Designing a nanobody against a Bacillus cereus Y-domain protein

The target is the two component regulator three Y domain-containing protein from Bacillus cereus.

Target sequence: MSVYAKDADSKAQQESMKTNIFQVKTSEKVTSVDITRDIETPKVGQGITFTGKAEGSSQPVYQFWVKEDGKWRMAQDYSKTNVFKYTLNKNGEYNVSVYAKDADSKAQQESMKVQVLTIR

Starting nanobody, numbered sequentially along the chain: QVQLVETGGGLVQPGGSLKLSCAASGSLSDDYTMGWYRQAPGKQRELVATMSDDGYIYSEDSVKGRFTISRDNAKNTVYLQMNSLKPEDTAVYYCNAIDFDRGFAQYWGQGTQVTVSS

Here is the predicted structure of the unmutated complex.
């Protein structure tokens, strides 16, 4: 099956055909995602900034979840924003996870990473 | 497996109301969320509201005060009460569930069309 890529200059050449003109685009996928934080040893009441970084896609989107008191809650739904800010209000163990995928992906996710932290 | 079935969509005048329902068949674990997303033509699917198994609610600012998520006593049906509907609320509304004890498995309903038009 033939696959064709066309740029903007070829639009005029194909208008007379009323073609299903398409540019073949290789599906991008996120192959990995990492998560870092700006405070290594946070204290109660500190705001922490988590940063996700995905590889393999030029248009990644990120979703963040937090596990607090034994329960996961979605903290930030899929968006281009790779930064998640969170203030920890009590001592204990927290898990923060990031999911990432290509913006055009129909998958539930393509990569994820979990970071565990303890507030004393 | 969990299956989600949406009902309640339809055509409504601006300023009107609709109530969407999503029934889960099968059993979710003790650690899950259920909620609603929507997708307008030519736009990306966006979150509307979610409710966790323990009742925690997350909702987008654009629907705050107009849309209310709730659920039945058995916790297998979530509702979206939509009031003061505007043409920009026109979309396919999808029910979603995420089961954290089953590897963050996601389940999606087939979607129900909501059209707000004069």
């Amino acid at each position: 099956m033939s696959v064709y890529a066309k740029d903007a200059d070829s639009k005029a050449q194909q208008e007379s055909m009323k073609t299903n003109i398409f540019q073949v685009k290789t599906s991008e996928k996120v192959t990995s995602v990492d998560i870092t934080r700006d405070i290594e040893t946070p204290k109660v009441g500190q705001g922490i900034t988590f940063t996700g970084k995905a590889e393999g896609s030029s248009q990644p989107v990120y979703q963040f979840w937090v596990k607090e008191d034994g329960k996961w809650r979605m903290a930030q739904d899929y968006s281009k924003t790779n930064v998640f800010k969170y203030t920890l209000n009590k001592n204990g163990e927290y898990n923060v996870s990031v999911y990432a995928k290509d913006a055009d992906s129909k998958a539930q996710q393509e990569s994820m990473k979990v970071q565990v932290l303890t507030i004393r | 497996q969990v299956q989600l079935v949406e009902t309640g969509g339809g055509l409504v005048q601006p300023g009107g109301s609709l109530k969407l329902s999503c029934a889960a068949s099968g059993s979710l674990s003790d650690d899950y969320t259920m909620g609603w997303y929507r997708q307008a033509p030519g736009k990306q699917r966006e979150l509307v509201a979610t409710m966790s198994d323990d009742g925690y609610i997350y909702s987008e600012d654009s629907v705050k005060g107009r849309f209310t998520i709730s659920r039945d006593n058995a916790k297998n049906t979530v509702y979206l009460q939509m009031n003061s509907l505007k043409p920009e609320d026109t979309a396919v509304y999808y029910c979603n569930a995420i089961d954290f004890d089953r590897g963050f498995a996601q389940y999606w309903g087939q979607g129900t069309q909501v059209t707000v038009s004069s």

All structures and changes in binding described here come from prediction, not measurement.

Q: In trial 1, what does Y56I+I98R do to the starting nanobody?

A: Predicted affinity falls. The mutations replace an aromatic ring in CDR2 with a branched aliphatic group and put a positive charge in CDR3. Neither design docks convincingly, so there are no reliable contacts to explain the difference. The starting sequence stays.

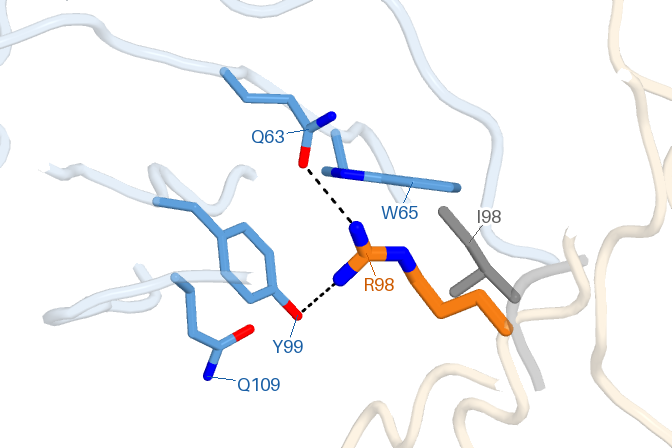
The binder's I98R is shown with target Gln63, Trp65, Tyr99 and Gln109, with the old side chain gray, the new one orange and target residues blue, as in all close-ups. Each close-up shows one of several predicted models, with close polar atoms joined by dashes; a bond that most other predictions lack is treated as absent in the text.

Q: Trial 2 makes F104R+A105T in the starting nanobody's CDR3. How does it fare?

A: Predicted binding is greatly improved, and a credible pose appears. The binder's Arg104 lies against target Trp65 and Tyr99, hydrogen bonds to target Gln109, and makes a backbone hydrogen bond with target Gln108. The binder's Thr105 only grazes Gln108. Arginine can rest its flat, charged end on aromatic rings while donating hydrogen bonds, which plausibly suits this patch better than phenylalanine does, though the mutations are not tested separately. Both carry forward in the best design so far.

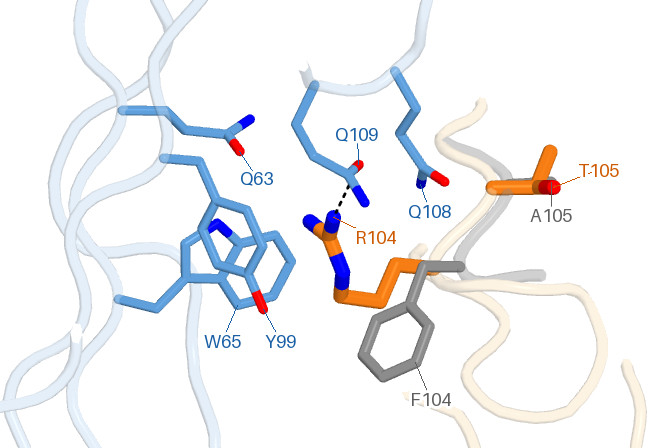
The binder's F104R+A105T is shown with target Gln63, Trp65, Tyr99, Gln108 and Gln109.

Q: Trial 3 changes all three CDRs with T33V+Y56R+R104P. What follows?

A: The combination is computed to be strongly unfavorable, with no dependable pose. In the best design so far, binder Thr33 brushes target Trp72, while binder Tyr56 touches target Asp69 and Lys71 and hydrogen bonds to Asp69. Arginine at 56 might be repelled by that lysine. Proline at 104 lacks arginine's reach and hydrogen bond donors, and it constrains the loop. The mutations are discarded.

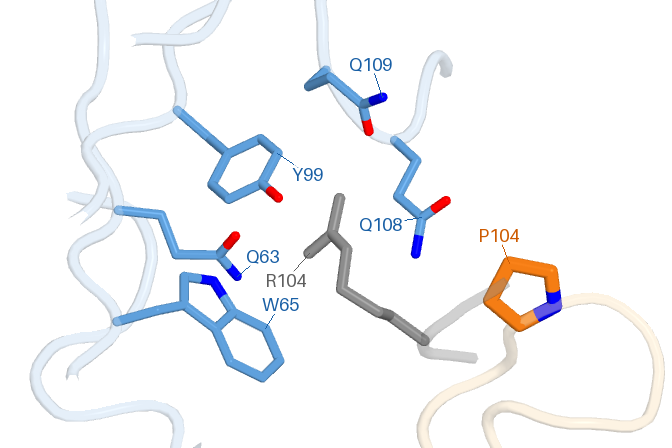
The binder's R104P is shown with target Gln63, Trp65, Tyr99, Gln108 and Gln109.

Q: What is the effect of T33S+S52H in trial 4?

A: Predicted affinity falls sharply, and the docking becomes uncertain. Beforehand, binder Thr33 in CDR1 and Ser52 in CDR2 make only glancing contact with target Trp72 and Lys71, respectively. Histidine may be too bulky beside the lysine, but such light contacts do not explain so large a loss. Neither mutation is kept.

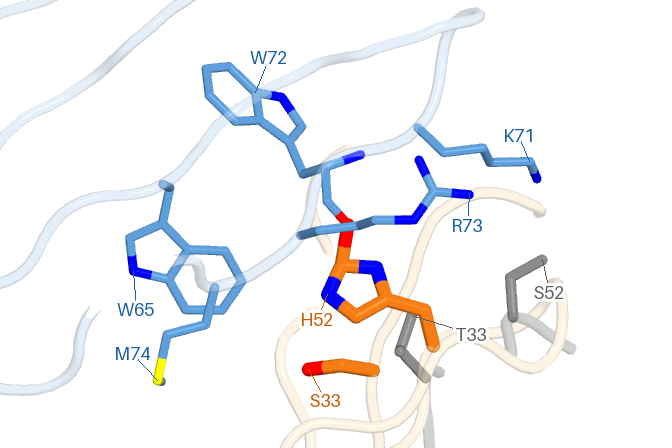
The binder's S52H and T33S are shown with target Trp65, Lys71, Trp72, Arg73 and Met74.

Q: How does Y56L+R104T compare with the best design so far in trial 5?

A: It is expected to reduce affinity substantially. Binder Leu56 still touches target Lys71 but has no hydroxyl to bond with target Asp69. In a shifted pose, binder Thr104 contacts target Met112 and makes a backbone hydrogen bond with Tyr99, replacing arginine's broad contact with the aromatic rings. Binder Phe100 also leaves target Trp65. New contacts, including a salt bridge from binder Arg45 to target Asp77, apparently fail to compensate, and the variant is dropped.

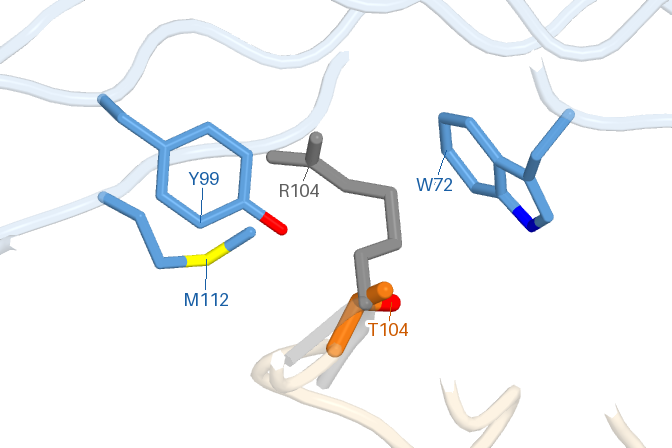
The binder's R104T is shown with target Trp72, Tyr99 and Met112.

Q: Trial 6 introduces Y58W+I98W+G103I. What happens to predicted binding?

A: It is greatly reduced, and the nanobody has no trustworthy placement. Before the change, binder Tyr58 in CDR2 rests on target Arg73. In CDR3, Ile98 rests on target Trp65 and Gly103 makes a backbone hydrogen bond with target Gln108. All three replacements are larger, so crowding is a reasonable guess, though no single one can be blamed. None carries forward.

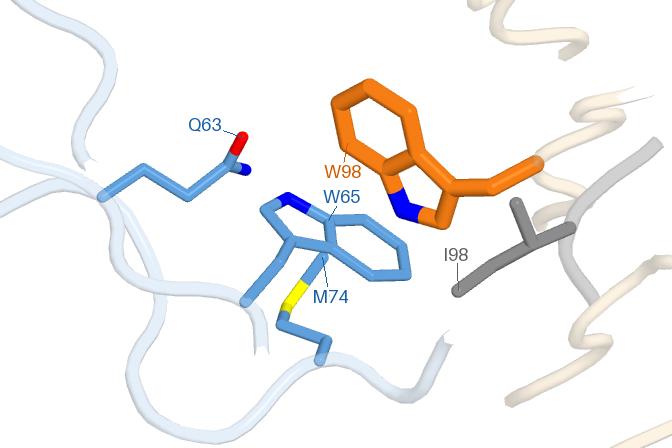
The binder's I98W is shown with target Gln63, Trp65 and Met74.

Q: In trial 7, CDR2 receives T50V+D54L+Y56P. What is the outcome?

A: Predicted affinity drops steeply, leaving no reliable pose. Binder Thr50 has no lasting target contact to lose, but Asp54 forms a salt bridge with target Lys71, and Tyr56 hydrogen bonds to target Asp69. Leucine and proline can supply neither interaction. Removing polar partners from this charged patch probably contributes to the loss, and the set is rejected.

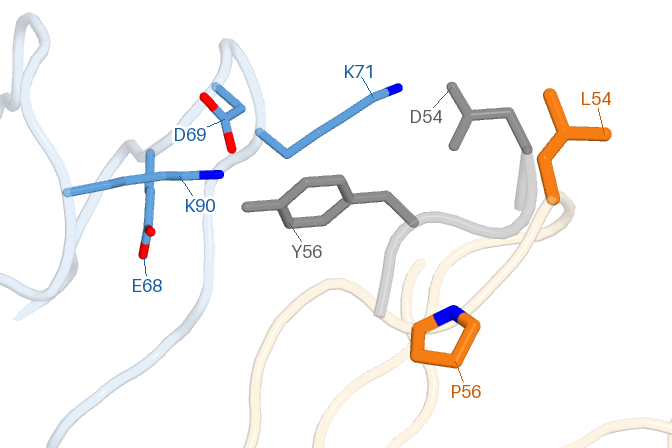
The binder's Y56P and D54L are shown with target Glu68, Asp69, Lys71 and Lys90.

Q: What does trial 8 yield with I57T+I98R+R104F?

A: These mutations are computed to be highly unfavorable. Binder position 57 has no consistent target contact in either form. As the pose shifts, binder Arg98 touches and hydrogen bonds to target Tyr99, whereas isoleucine lay against Trp65. Binder Phe104 settles on target Trp72 and Met112 without arginine's hydrogen bonds. Both positions thus leave Trp65, which may outweigh gains such as a salt bridge from binder Asp31 to target Lys67. The best design so far stands.

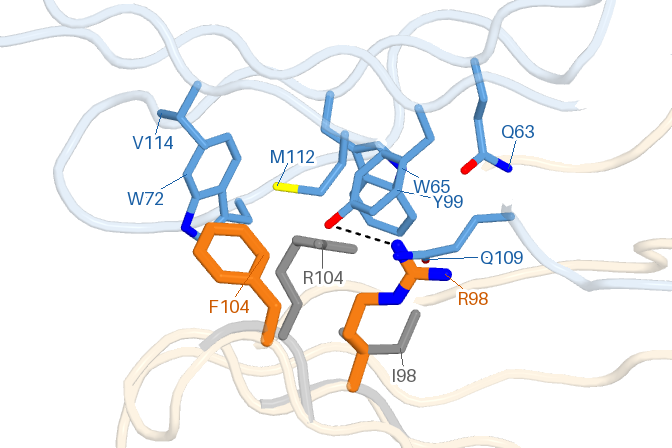
The binder's R104F and I98R are shown with target Gln63, Trp65, Trp72, Tyr99, Gln109, Met112 and Val114.

Q: Trial 9 applies D54E+F100Q+G103D. How does predicted affinity respond?

A: It rises. Binder Glu54 keeps the salt bridge to target Lys71, and its longer side chain now lies against the lysine too. Binder Gln100 gives up phenylalanine's contact with target Trp65 but touches Lys71 and Trp72 and hydrogen bonds to the Trp72 backbone. Binder Asp103 only skims target Tyr99 and Gln108, without glycine's backbone bond.

The pose shifts, adding salt bridges from binder Asp31 to target Lys71 and from binder Arg45 to target Asp77, while binder Ile98 reaches target Arg73. Binder Arg104 loses its bond to target Gln109 but now bonds to Ser97 and Tyr99 and touches Trp65, Trp72 and Tyr99. Better polar pairing may explain the gain, although credit belongs to the set. All three mutations enter the best design so far.

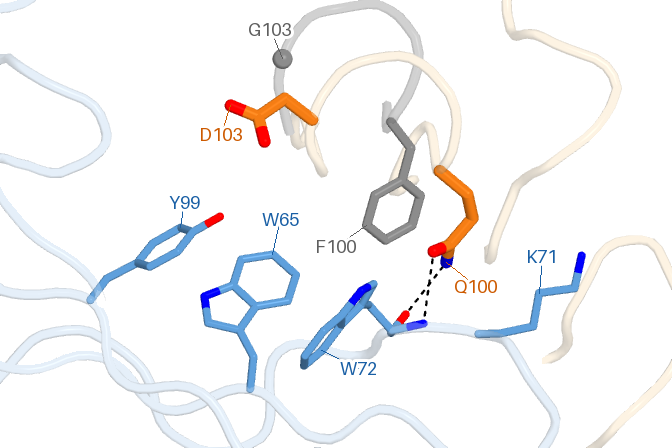
The binder's F100Q+G103D is shown with target Trp65, Lys71, Trp72 and Tyr99.

Q: What comes of Y56I+Q100E in trial 10?

A: Predicted binding is much reduced. Binder Ile56 only grazes target Asp69 and Lys71, whereas tyrosine rested against Asp69. Glutamate at binder position 100 resembles glutamine in shape but lacks its amide donor, and it retains just a faint contact with target Trp72, with no backbone bond. The salt bridge from binder Glu54 to target Lys71 also disappears, suggesting that these contacts support one another. The pair is set aside.

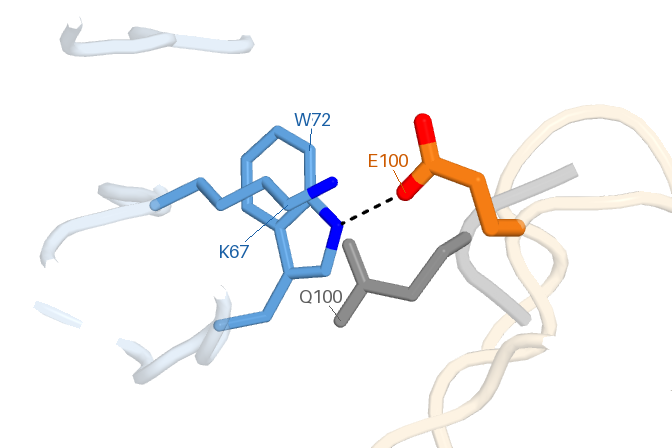
The binder's Q100E is shown with target Lys67 and Trp72.

Q: How does the design respond to E54D+I98K in trial 11?

A: A large fall in affinity is predicted, with no convincing pose. The binder's acid facing target Lys71 becomes shorter, and a positive charge replaces Ile98, which sat against target Trp65 and Arg73. Aspartate at 54 formed a salt bridge in an earlier design, so repulsion between the new lysine and Arg73 is the more tempting explanation, though unproven. Glu54 and Ile98 stay.

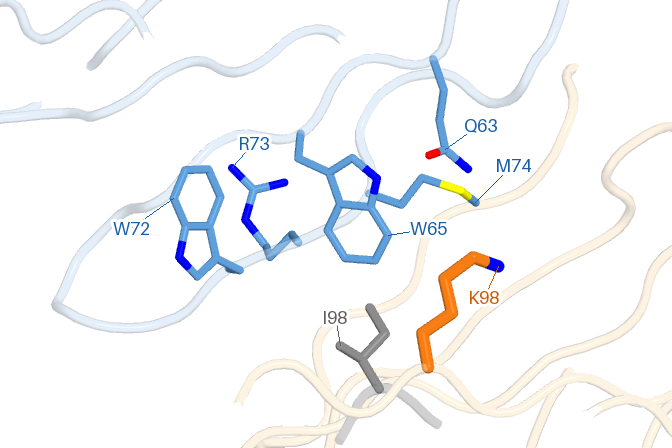
The binder's I98K is shown with target Gln63, Trp65, Trp72, Arg73 and Met74.

Q: Trial 12 tests Y58R+D103L+R104G. What is the result?

A: The set is expected to reduce affinity severely, and the pose is no longer dependable. Arginine replaces binder Tyr58 beside target Arg73, potentially bringing like charges together. Binder Asp103 has little contact to lose, but glycine at 104 removes the whole side chain that spans target Trp65, Trp72 and Tyr99. The changes at 58 and 104 are both plausible causes, and nothing is retained.

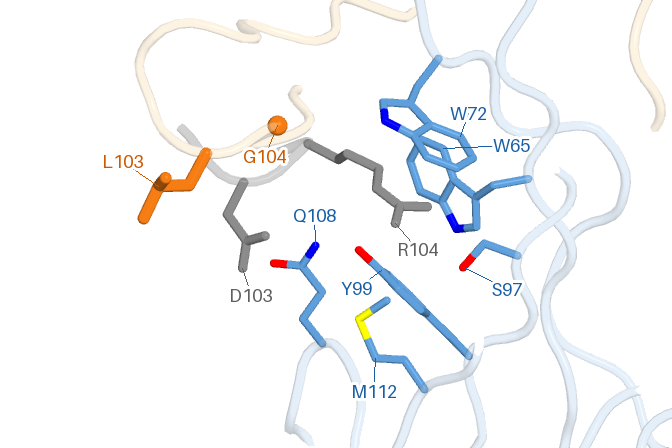
The binder's R104G and D103L are shown with target Trp65, Trp72, Ser97, Tyr99, Gln108 and Met112.

Q: Where does E54D+R104F leave the design in trial 13?

A: Predicted affinity is far lower, and no clear docking emerges. Phenylalanine at binder position 104 could touch aromatic rings, but it cannot reproduce arginine's hydrogen bonds to target Ser97 and Tyr99. Hydrophobic bulk alone seems insufficient, although shortening binder Glu54 may also weaken the contact with target Lys71. The best design so far is unchanged.

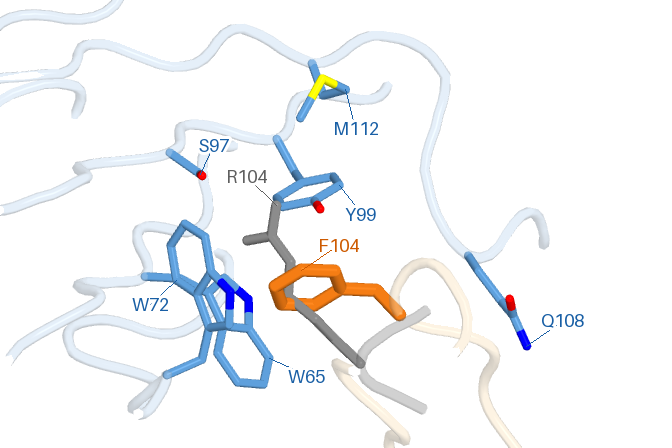
The binder's R104F is shown with target Trp65, Trp72, Ser97, Tyr99, Gln108 and Met112.

Q: Trial 14 alters CDR2 with S52D+Y56N. How does it compare?

A: The pair is computed to be unfavorable. Binder Ser52 rested against target Lys71, but Asp52 hardly reaches it and forms no salt bridge. Binder Asn56 loses tyrosine's contact with target Asp69 and merely brushes Lys71. Binder Glu54 loses both its packing and its salt bridge with that lysine. Another acid may disturb an already acidic loop, or the missing ring may let it move. Neither mutation is adopted.

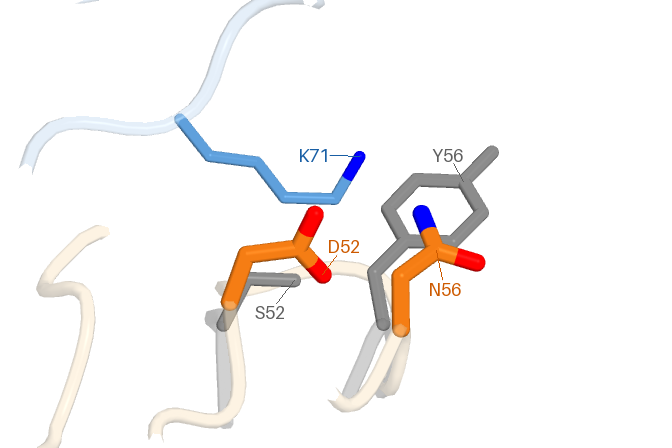
The binder's S52D+Y56N is shown with target Lys71.

Q: What does Q100M+R104Y in CDR3 do in trial 15?

A: Predicted binding is reduced. Binder Met100 touches target Trp72 but loses the backbone bond and the Lys71 contact. Binder Tyr104 lies against target Trp72, Met112 and Val114, with a backbone hydrogen bond to Tyr99. The shifted pose brings binder Thr33 onto target Trp72 and binder Tyr37 onto target Trp65. However, binder Asp31 and Asp53 lose their salt bridges to target Lys71, and binder Gln44 loses its bond to the target's Asp77 backbone. The new packing apparently does not repay these polar losses, so the variant is discarded.

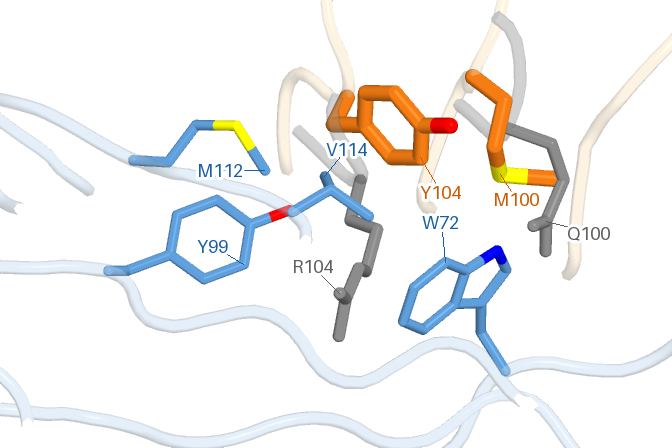
The binder's R104Y and Q100M are shown with target Trp72, Tyr99, Met112 and Val114.

Q: In trial 16, what is the effect of D31E+T33Y+R104L?

A: Predicted affinity falls a long way. The nanobody adopts a different pose in which none of the three new residues holds a steady target contact. Binder Asp31's salt bridge to target Lys71 is gone, as are Arg104's aromatic contacts and hydrogen bonds. Tyrosine may also be too large where binder Thr33 skimmed target Lys71 and Trp72, but the effects cannot be separated. The mutations are not kept.

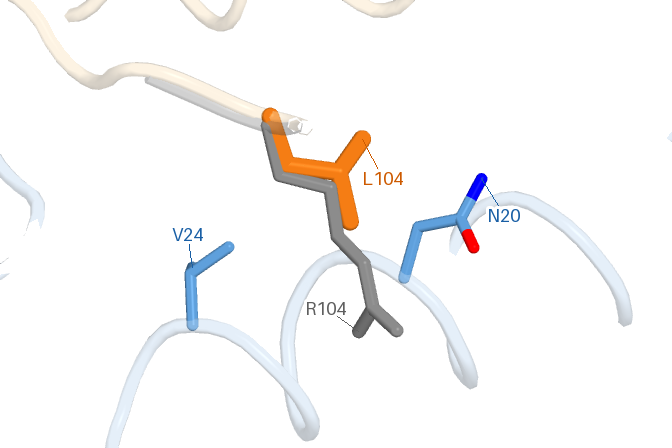
The binder's R104L is shown with target Asn20 and Val24.

The best design overall comes from trial 9 and carries D54E+F100Q+G103D+F104R+A105T. Its modelled interface is confident, and its predicted binding is far better than that of the starting nanobody.

Final sequence: QVQLVETGGGLVQPGGSLKLSCAASGSLSDDYTMGWYRQAPGKQRELVATMSDEGYIYSEDSVKGRFTISRDNAKNTVYLQMNSLKPEDTAVYYCNAIDQDRDRTQYWGQGTQVTVSS

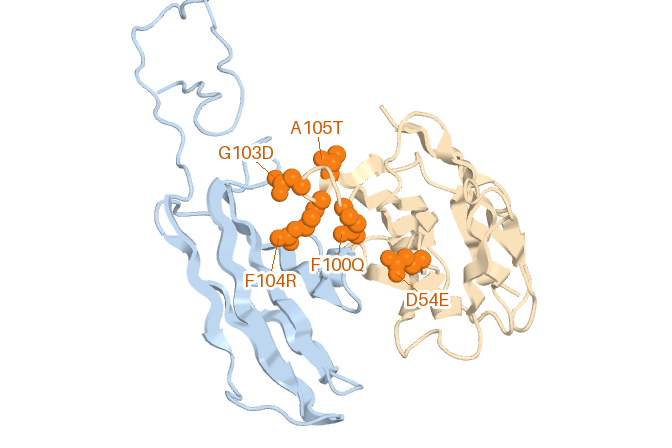
The final complex shows the target in pale blue, the binder in pale orange and the side chains that differ from the start as orange spheres.

For this target, the predictions favor arginine at binder position 104, where it meets target Trp65, Trp72 and Tyr99 and hydrogen bonds to Ser97 and Tyr99. Nearby, they favor a compact hydrophobic Ile98 against target Trp65 and Arg73, and a neutral amide, Gln100, bonding to the target's Trp72 backbone.

Around target Lys71, they favor the binder's acidic Asp31, Asp53 and Glu54 with a small Ser52, while binder Tyr56 and Tyr58 supply rings against target Asp69 and Arg73. Binder Tyr37, Gln106 and Trp108 cover target Met74, and binder Gln44 and Arg45 engage target Asp77, though these five positions are never varied.

Since every trial combines mutations, the warnings remain inferences. The predictions argue against replacing binder Arg104 or Tyr56, putting positive charge at 58 or 98, adding bulk at 52 or 98, and trading the polar contacts at 54 and 100 for hydrophobic ones.